Biochemist: The target is an acyl-CoA thioester hydrolase, or possibly one domain of it.

Its sequence is MGETSDPRGDLTVRTIAMPADTNANGDIFGGWVMSQMDQAGGIAGVDQAQGRVVTVAVDAMTFIRPVRVGDVLCVYTRVESVGRTSMKIQVEAWARRFRTKLREKVTEATFTFVAIDDDGRPRRLPKPEPESSSPEP

The starting minibinder is MFRLTFRFMMSLSEEGFERLAEEFEPYVRRQARRQGVDEDAVVREMKRQMRKAYAERQRELRRR

Computed backbone of the complex, before any changes:
Amino acid sequence: MGETSDPRGDLTVRTIAMPADTNANGDIFGGWVMSQMDQAGGIAGVDQAQGRVVTVAVDAMTFIRPVRVGDVLCVYTRVESVGRTSMKIQVEAWARRFRTKLREKVTEATFTFVAIDDDGRPRRLPKPEPESSSPEP
Amino acid sequence: MFRLTFRFMMSLSEEGFERLAEEFEPYVRRQARRQGVDEDAVVREMKRQMRKAYAERQRELRRR
Repeated sequence: MGETSDPRGDLTVRTIAMPADTNANGDIFGGWVMSQMDQAGGIAGVDQAQGRVVTVAVDAMTFIRPVRVGDVLCVYTRVESVGRTSMKIQVEAWARRFRTKLREKVTEATFTFVAIDDDGRPRRLPKPEPESSSPEP
Repeated sequence: MFRLTFRFMMSLSEEGFERLAEEFEPYVRRQARRQGVDEDAVVREMKRQMRKAYAERQRELRRR
């Protein structure tokens, strides 16, 4: 029991590893897991950029444990840093195992996204909003 | 220029590694298409980086 055994970031994607996501040997595609992580990072990136983003780098894509059919893949994201047009987003993929219900980290990586305009050119990111900038009442 | 680097913390046989690299290829081709870059070049670079990481893991397991 430790804080380091918990996912970091916001749960952004949650999906079940289905038989349709397996290769001919019944194993879950590693590329499928990568796609879920990129989708989750993209969701967080679009929110940060308030617009379109493109993945330009994936650093330290770390294979820790396999994903199996029936696992619930839970992908967490945390914006790590924000530059002028780019942002680094920490992405962790965890599997909740079908039989044990325990959660295990299976893959992690740092994704770099660049905000882009309608022509696909890099676009300046908006400034971070203050946490309490407009309380309703 | 789409860039990828890898690490392995689990053990994989050579066959398991090769299968993982092949199964990663469709994702990498999709990203290359989204960015309008040469798919084959990006796949070759991805495989090179993944092999590098696998070799580093194998060295760690052998203990110097």

Where is the site?

Structural biologist: It spans the target's strand and loop residues from Val54 to Pro66, and a neighboring helix bearing Met34, Ser35 and Asp38. The binder lays its own strand along that stretch, with its first helix alongside. All structures and binding effects here are computed, not measured, and may be mistaken.

Biochemist: The first step is R7M, in the binder's strand. What does it do?

Structural biologist: Arg7 makes backbone hydrogen bonds with the target's Met61 and Phe63 and rests against Thr62. The mutant is a far poorer predicted binder, with no reliable placement. Methionine keeps the same backbone, so arginine's charge or reach may matter.

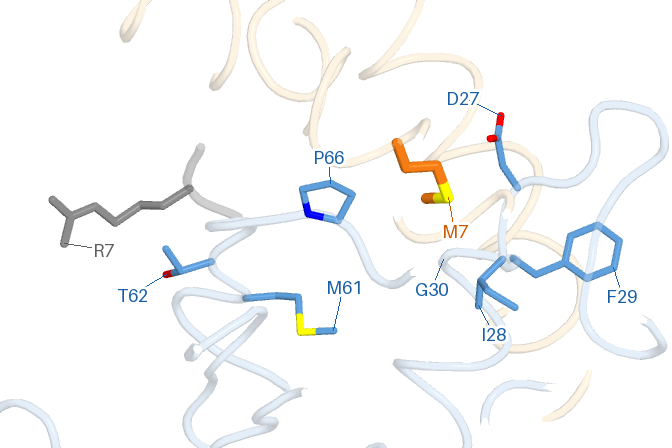
R7M overlaid on the earlier pose near the target's Met61 and Thr62, with the old side chain gray, the new one orange and target residues blue. In every panel, a dashed line is a polar contact in that particular model; the discussion ignores those that don't recur across predictions.

Biochemist: What about F2R, in the loop before that strand?

Structural biologist: Phe2 lies against the target's Thr55, Val56 and Val58. With arginine, the design is predicted to bind much more weakly. Its position becomes uncertain, probably because a charge suits this largely nonpolar patch badly.

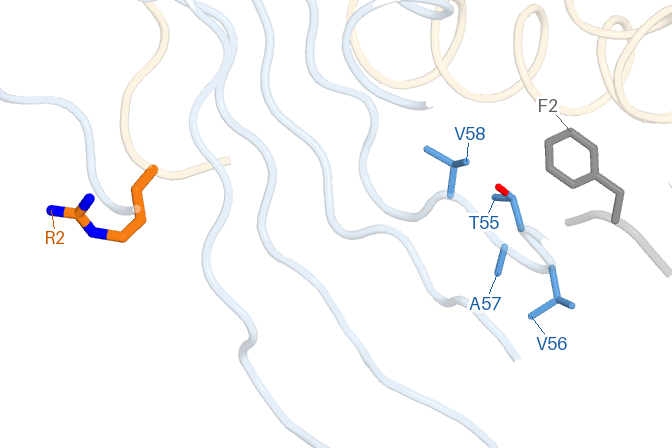
F2R overlaid on the earlier pose beside the target's Thr55, Val56 and Val58.

Biochemist: And F2L?

Structural biologist: Replacing the same ring with leucine gives a better predicted binder, now the running best. Leu2 keeps the target's Thr55 and Val56 but loses Val58, and the binder's Glu23 leaves the target's Phe29. A smaller hydrophobic group may fit more comfortably.

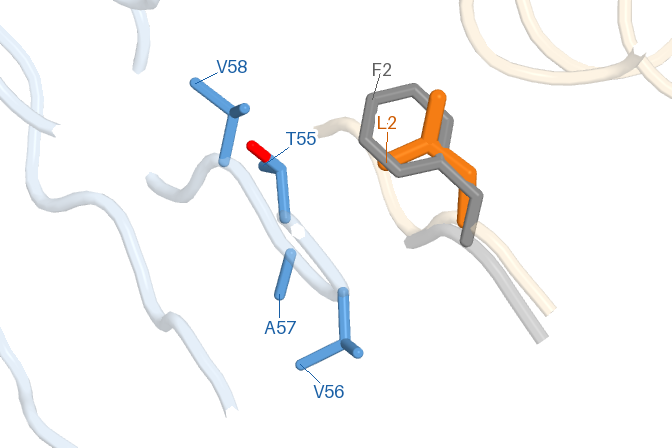
F2L with the target's Thr55 through Val58.

Biochemist: How does T5S fare, in mid-strand?

Structural biologist: Thr5 hydrogen-bonds with the backbone of the target's Val58, Ala60 and Met61. Serine makes this a much poorer predicted binder, without a dependable pose. Threonine's branching favors strands, which might help in this setting.

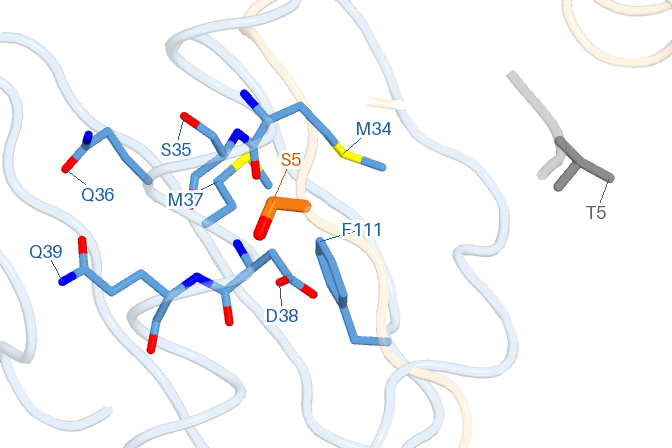
T5S overlaid on the earlier pose, with the target's Met34 through Gln39 and Phe111.

Biochemist: Next come R3F, E23D and Q35E together.

Structural biologist: Arg3 pairs with the backbone of the target's Val56 and Val58 and touches Ala57. In the binder's first helix, Glu23 skims the target around Asn23, while Gln35 touches Val54 and hydrogen-bonds to Thr55's backbone. The combination is predicted to bind far more weakly. Asp23 gains a hydrogen bond to the target's Asn23, but Phe3 loses the Val56 pairing and Glu35 only grazes Thr55. Those losses may outweigh the gain, though no mutation can be singled out.

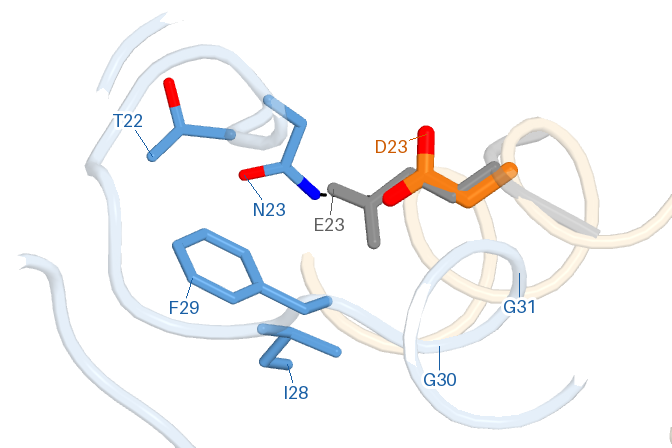
E23D with the target's Thr22, Asn23 and Ile28 through Gly31.

Biochemist: What of R3Y, F24M and Y27M?

Structural biologist: Arg3 is as before. The binder's helical Phe24 covers the target's Gly30, Gly31, Met34, Met61 and Phe63, while Tyr27 meets Met34, Ser35 and Asp38, hydrogen-bonding to the last. This variant is a poorer predicted binder. Tyr3 loses the target's Ala57, Met24 loses Gly31 and Met61, and Met27 cannot donate the hydrogen bond. Any of these could contribute.

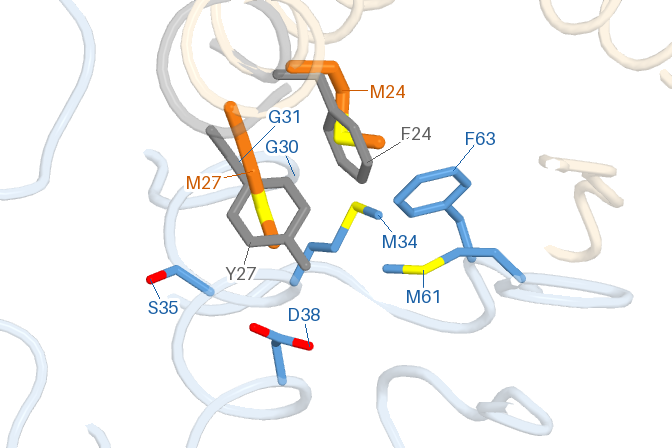
F24M and Y27M with the target's Met34, Ser35, Asp38, Met61 and Phe63.

Biochemist: And Q35L alone?

Structural biologist: Gln35 has that contact with the target's Val54 and the bond to Thr55. The leucine version is predicted to bind more tightly and becomes the running best. It keeps Val54 and gives up the hydrogen bond, suggesting that a nonpolar neighbor for the valine is worth more.

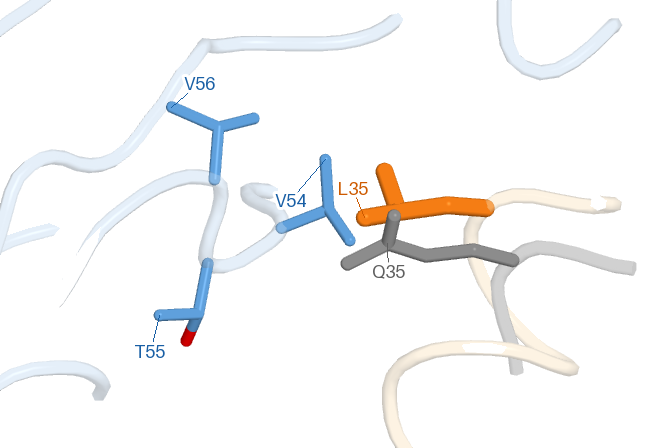
Q35L beside the target's Val54, Thr55 and Val56.

Biochemist: The next step combines R7K, M10P and Q31L.

Structural biologist: Arg7 pairs with the target's Met61 and Phe63. Met10, in the following loop, bonds to Phe63's backbone and touches Ile64 and Arg65, while helical Gln31 brushes Asp38 and Thr55. The result is a far poorer predicted binder. Lys7 loses the Phe63 bond, Pro10 has no lasting contact, and Leu31 stays marginal. Proline lacks a backbone NH and could disrupt the pairing, but it is not tested alone.

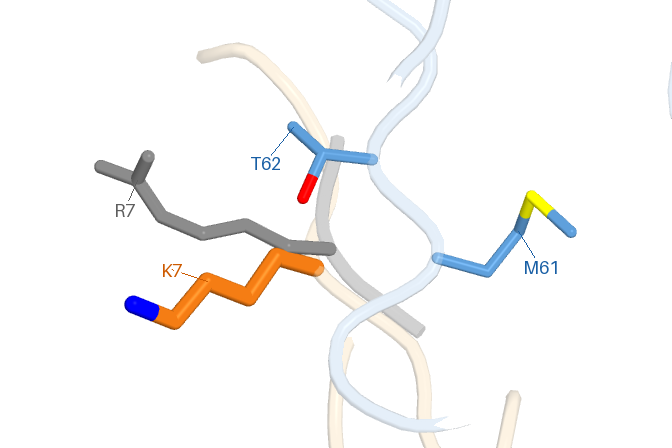
R7K with the target's Met61 and Thr62.

Biochemist: What does T5S do now that the binder has Leu35?

Structural biologist: Thr5 still bonds to the target's Val58, Ala60 and Met61. The serine variant is again predicted to bind much more weakly. The binder shifts, Ser5 makes no persistent contact, and Arg3 loses its salt bridge to the target's Asp59. The strand seems less securely aligned here.

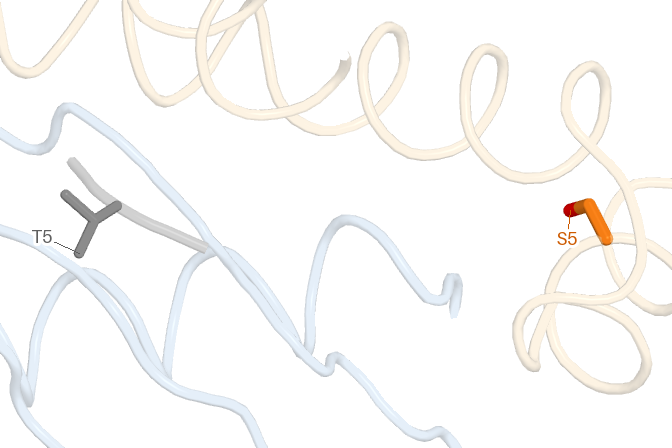
T5S with the old binder overlaid on the new pose and no target residue near enough to draw.

Biochemist: How about F24S?

Structural biologist: Phe24 now touches the target's Gly30, Met34, Met61 and Phe63. Serine yields a much poorer predicted binder that cannot be placed with confidence. Removing the ring presumably leaves a gap that this version of the binder cannot compensate for.

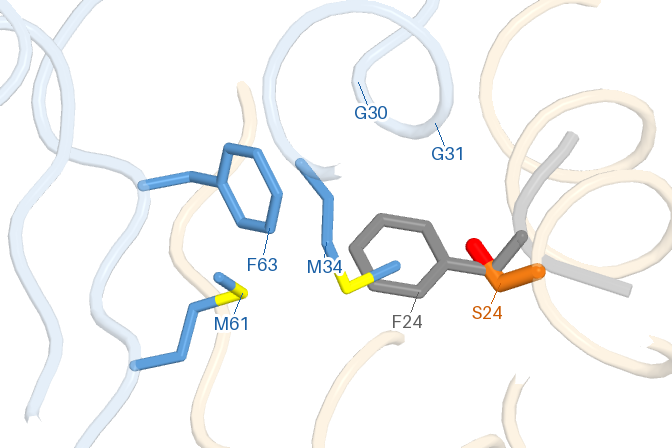
F24S with the target's Gly30, Gly31, Met34, Met61 and Phe63.

Biochemist: And L2H, R7S and F24N together?

Structural biologist: Leu2 touches the target's Thr55 and Val56, Arg7 rests on Thr62, and Phe24 covers the patch around Met34. The trio is predicted to bind far more weakly. No trustworthy pose emerges, so the blame cannot be divided, although lost hydrophobic surface is a plausible factor.

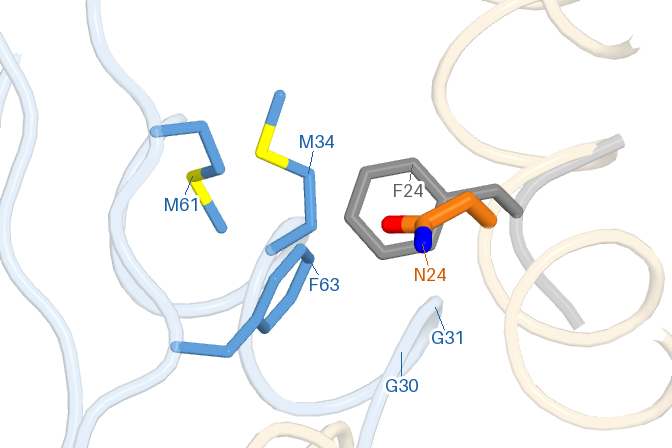
F24N overlaid on the earlier pose near the target's Met34, Met61 and Phe63.

Biochemist: What happens with R34V, in the first helix?

Structural biologist: Arg34 hydrogen-bonds to the backbone of the target's Val53 and leans on Val54. The mutant is a poorer predicted binder. Val34 holds no steady contact, probably because it is too short, although the binder's Met50 picks up the target's Phe63.

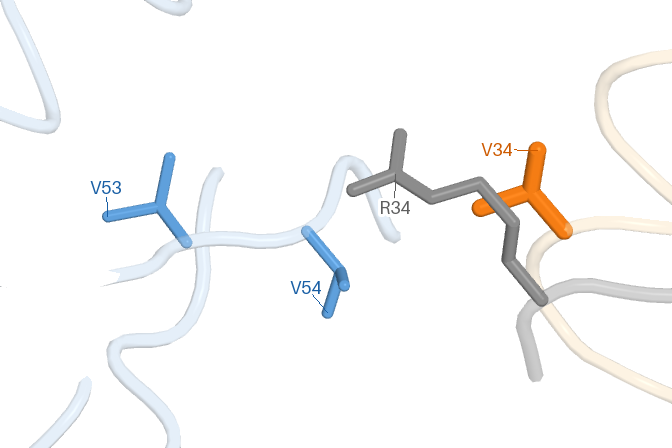
R34V with the target's Val53 and Val54.

Biochemist: Next door, what about L35Y?

Structural biologist: Leu35 sits against the target's Val54. With tyrosine, the design is predicted to bind much more weakly. Tyr35 reaches Val56 as well, so lost contact is no explanation; its bulk or its hydroxyl may fit badly.

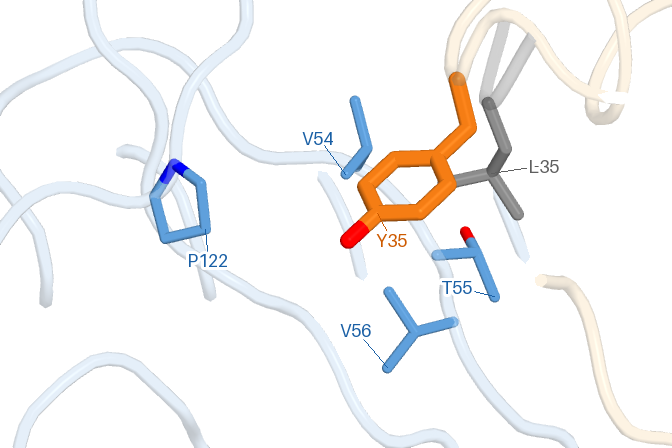
L35Y with the target's Val54, Thr55, Val56 and Pro122.

Biochemist: And L35F?

Structural biologist: This replaces the same leucine beside the target's Val54, and it too is a far poorer predicted binder. Phe35 touches Val54 and Val56 just as tyrosine does, which points to the ring's size or shape rather than the hydroxyl.

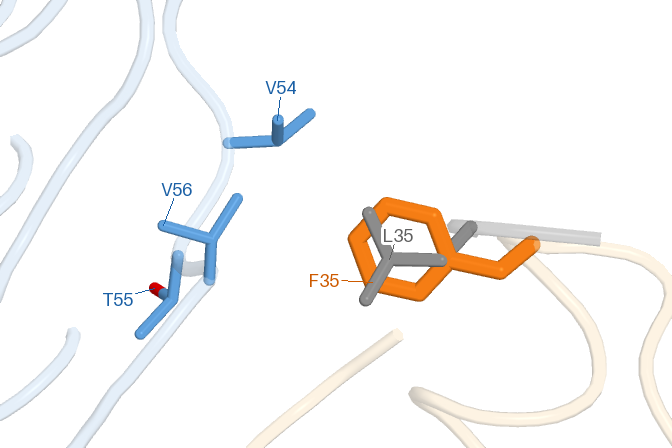
L35F with the target's Val54, Thr55 and Val56.

Biochemist: Back on the binder's strand, what does F8I do?

Structural biologist: Phe8 lies against the target's Phe63. The isoleucine variant is predicted to bind more weakly. Ile8 hardly reaches that ring, suggesting that hydrophobicity alone is insufficient and a larger, aromatic side chain serves better.

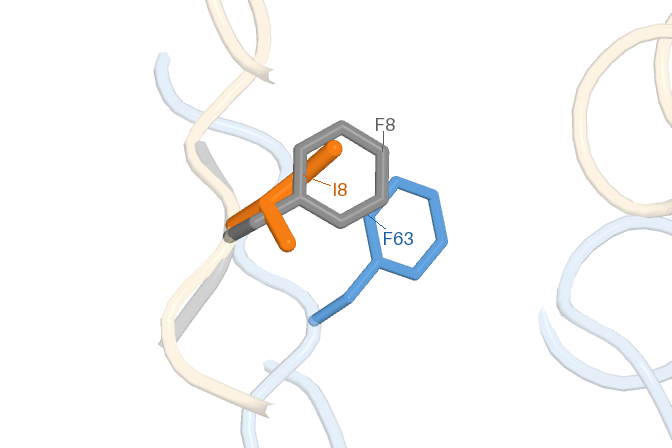
F8I with the target's Phe63.

Biochemist: Then F6K, M9N and F24S?

Structural biologist: The binder's Phe6 and Phe24 both touch the target's Met61 and Phe63, while Met9 contacts Thr62 and Ile64 and bonds to Phe63's backbone. Together the mutations give a much poorer predicted binder, with no settled position. Putting so many polar groups around this greasy patch is a likely cause.

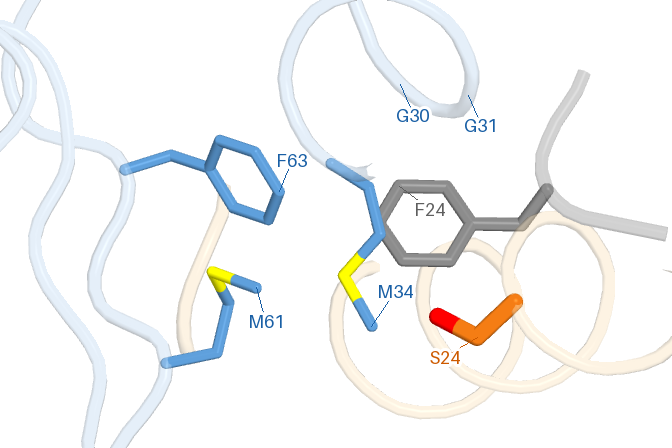
F24S with the target's Gly30, Gly31, Met34, Met61 and Phe63.

Biochemist: What about T5S, F24S and Q31L?

Structural biologist: Thr5 bonds along the target's strand, Phe24 covers the Met34 patch, and Gln31 brushes Asp38 and Thr55. This combination is predicted to bind more tightly and becomes the running best. Ser5 keeps threonine's hydrogen bonds, Ser24 only skims the target, and Leu31 settles against Thr55. The binder's Leu20 trades the target's Gly30 for Ile28, and Met50 gains Phe63.

Each serine alone gives a far poorer predicted binder, and Leu31 is never isolated, so none earns the credit. The helices may reseat when all three change, but the contacts do not fully explain the reversal.

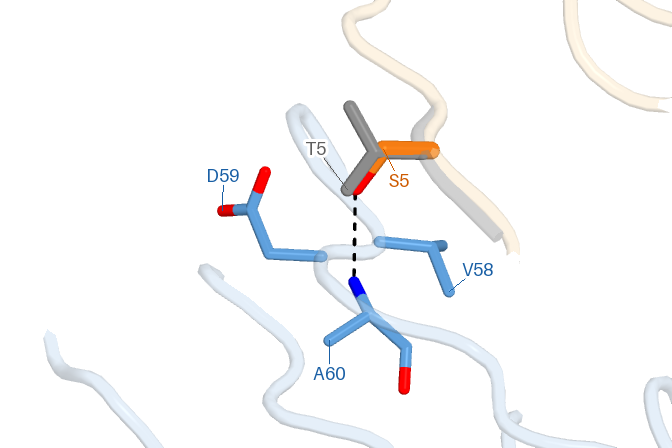
T5S with the target's Val58, Asp59 and Ala60.

Biochemist: From there, what do R7E, Y27D and L35F do?

Structural biologist: Arg7 rests on the target's Thr62, Tyr27 hydrogen-bonds to Asp38, and Leu35 now touches both Val54 and Val56. The variant is a far poorer predicted binder, and its pose is unresolved. Asp27 could repel the target's Asp38, but the other two positions have also proved sensitive.

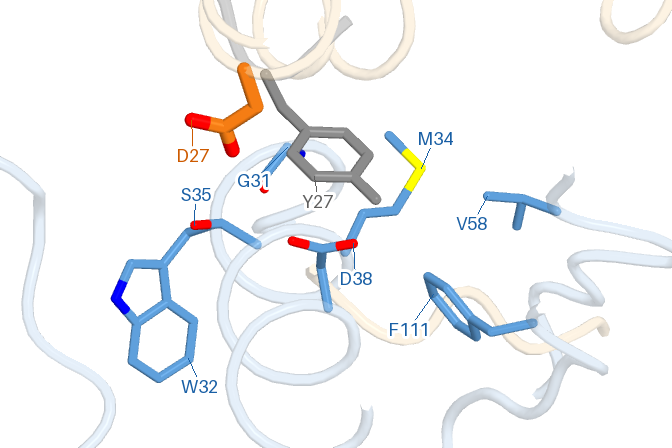
Y27D overlaid on the earlier pose near the target's Met34, Ser35 and Asp38.

Biochemist: And R30M, in the first helix?

Structural biologist: Arg30 hydrogen-bonds to the target's Ser35 and forms a salt bridge with Asp38. Predicted binding is about the same, so the running best stands. Met30 merely grazes Asp38, and the binder's Met10 and Leu20 lose the target's Pro66 and Ile28. Arginine's polar bonds may add little because water competes for them.

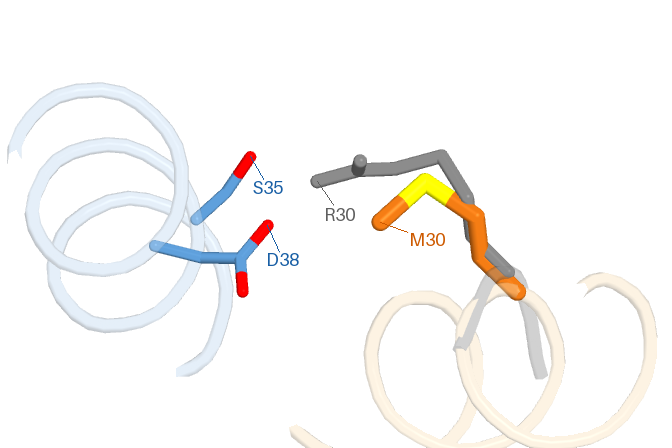
R30M with the target's Ser35 and Asp38.

Biochemist: Which design is best overall?

Structural biologist: The one carrying F2L, T5S, F24S, Q31L and Q35L. It is a far better predicted binder than the start, and its interface is modelled with confidence.

Its sequence is MLRLSFRFMMSLSEEGFERLAEESEPYVRRLARRLGVDEDAVVREMKRQMRKAYAERQRELRRR

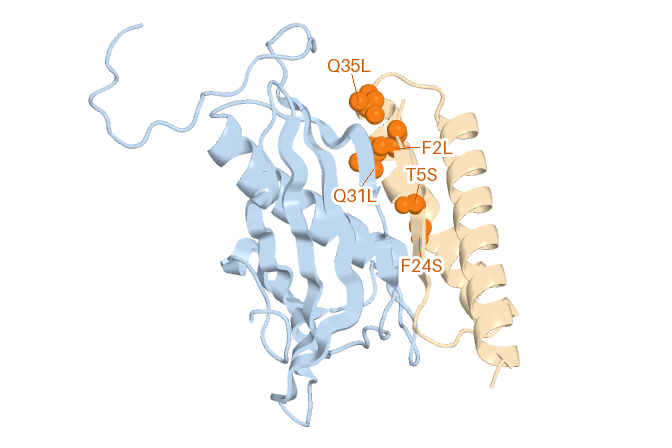
The final complex, with the target pale blue, the binder pale orange and side chains that differ from the start as orange spheres.

Biochemist: So what does this target want from a binder?

Structural biologist: The predictions favor a strand that pairs, through binder positions 3, 5 and 7, with the target's backbone from Val56 to Phe63, continued by Met9 and Met10. Around the target's Phe63 they favor large hydrophobic side chains, with Phe8 preferred to isoleucine and Phe6, Met10, Leu20 and Met50 completing the cluster.

Near the target's Val54, Thr55 and Val56, they favor leucine at binder positions 2 and 35, joined by Leu31 in the best design. Arg7 and Arg34 are worth keeping. So, less certainly, are Arg3 by the target's Asp59 and Tyr27 by Asp38, whereas Arg30 looks replaceable.

They disfavor a positive charge at position 2, aromatic rings at 35 and, on evidence from combinations only, proline at 10 or an acid at 27. Serine at 5 or 24 is disfavored alone and favored only with the other serine and Leu31, so those three are best carried as a set.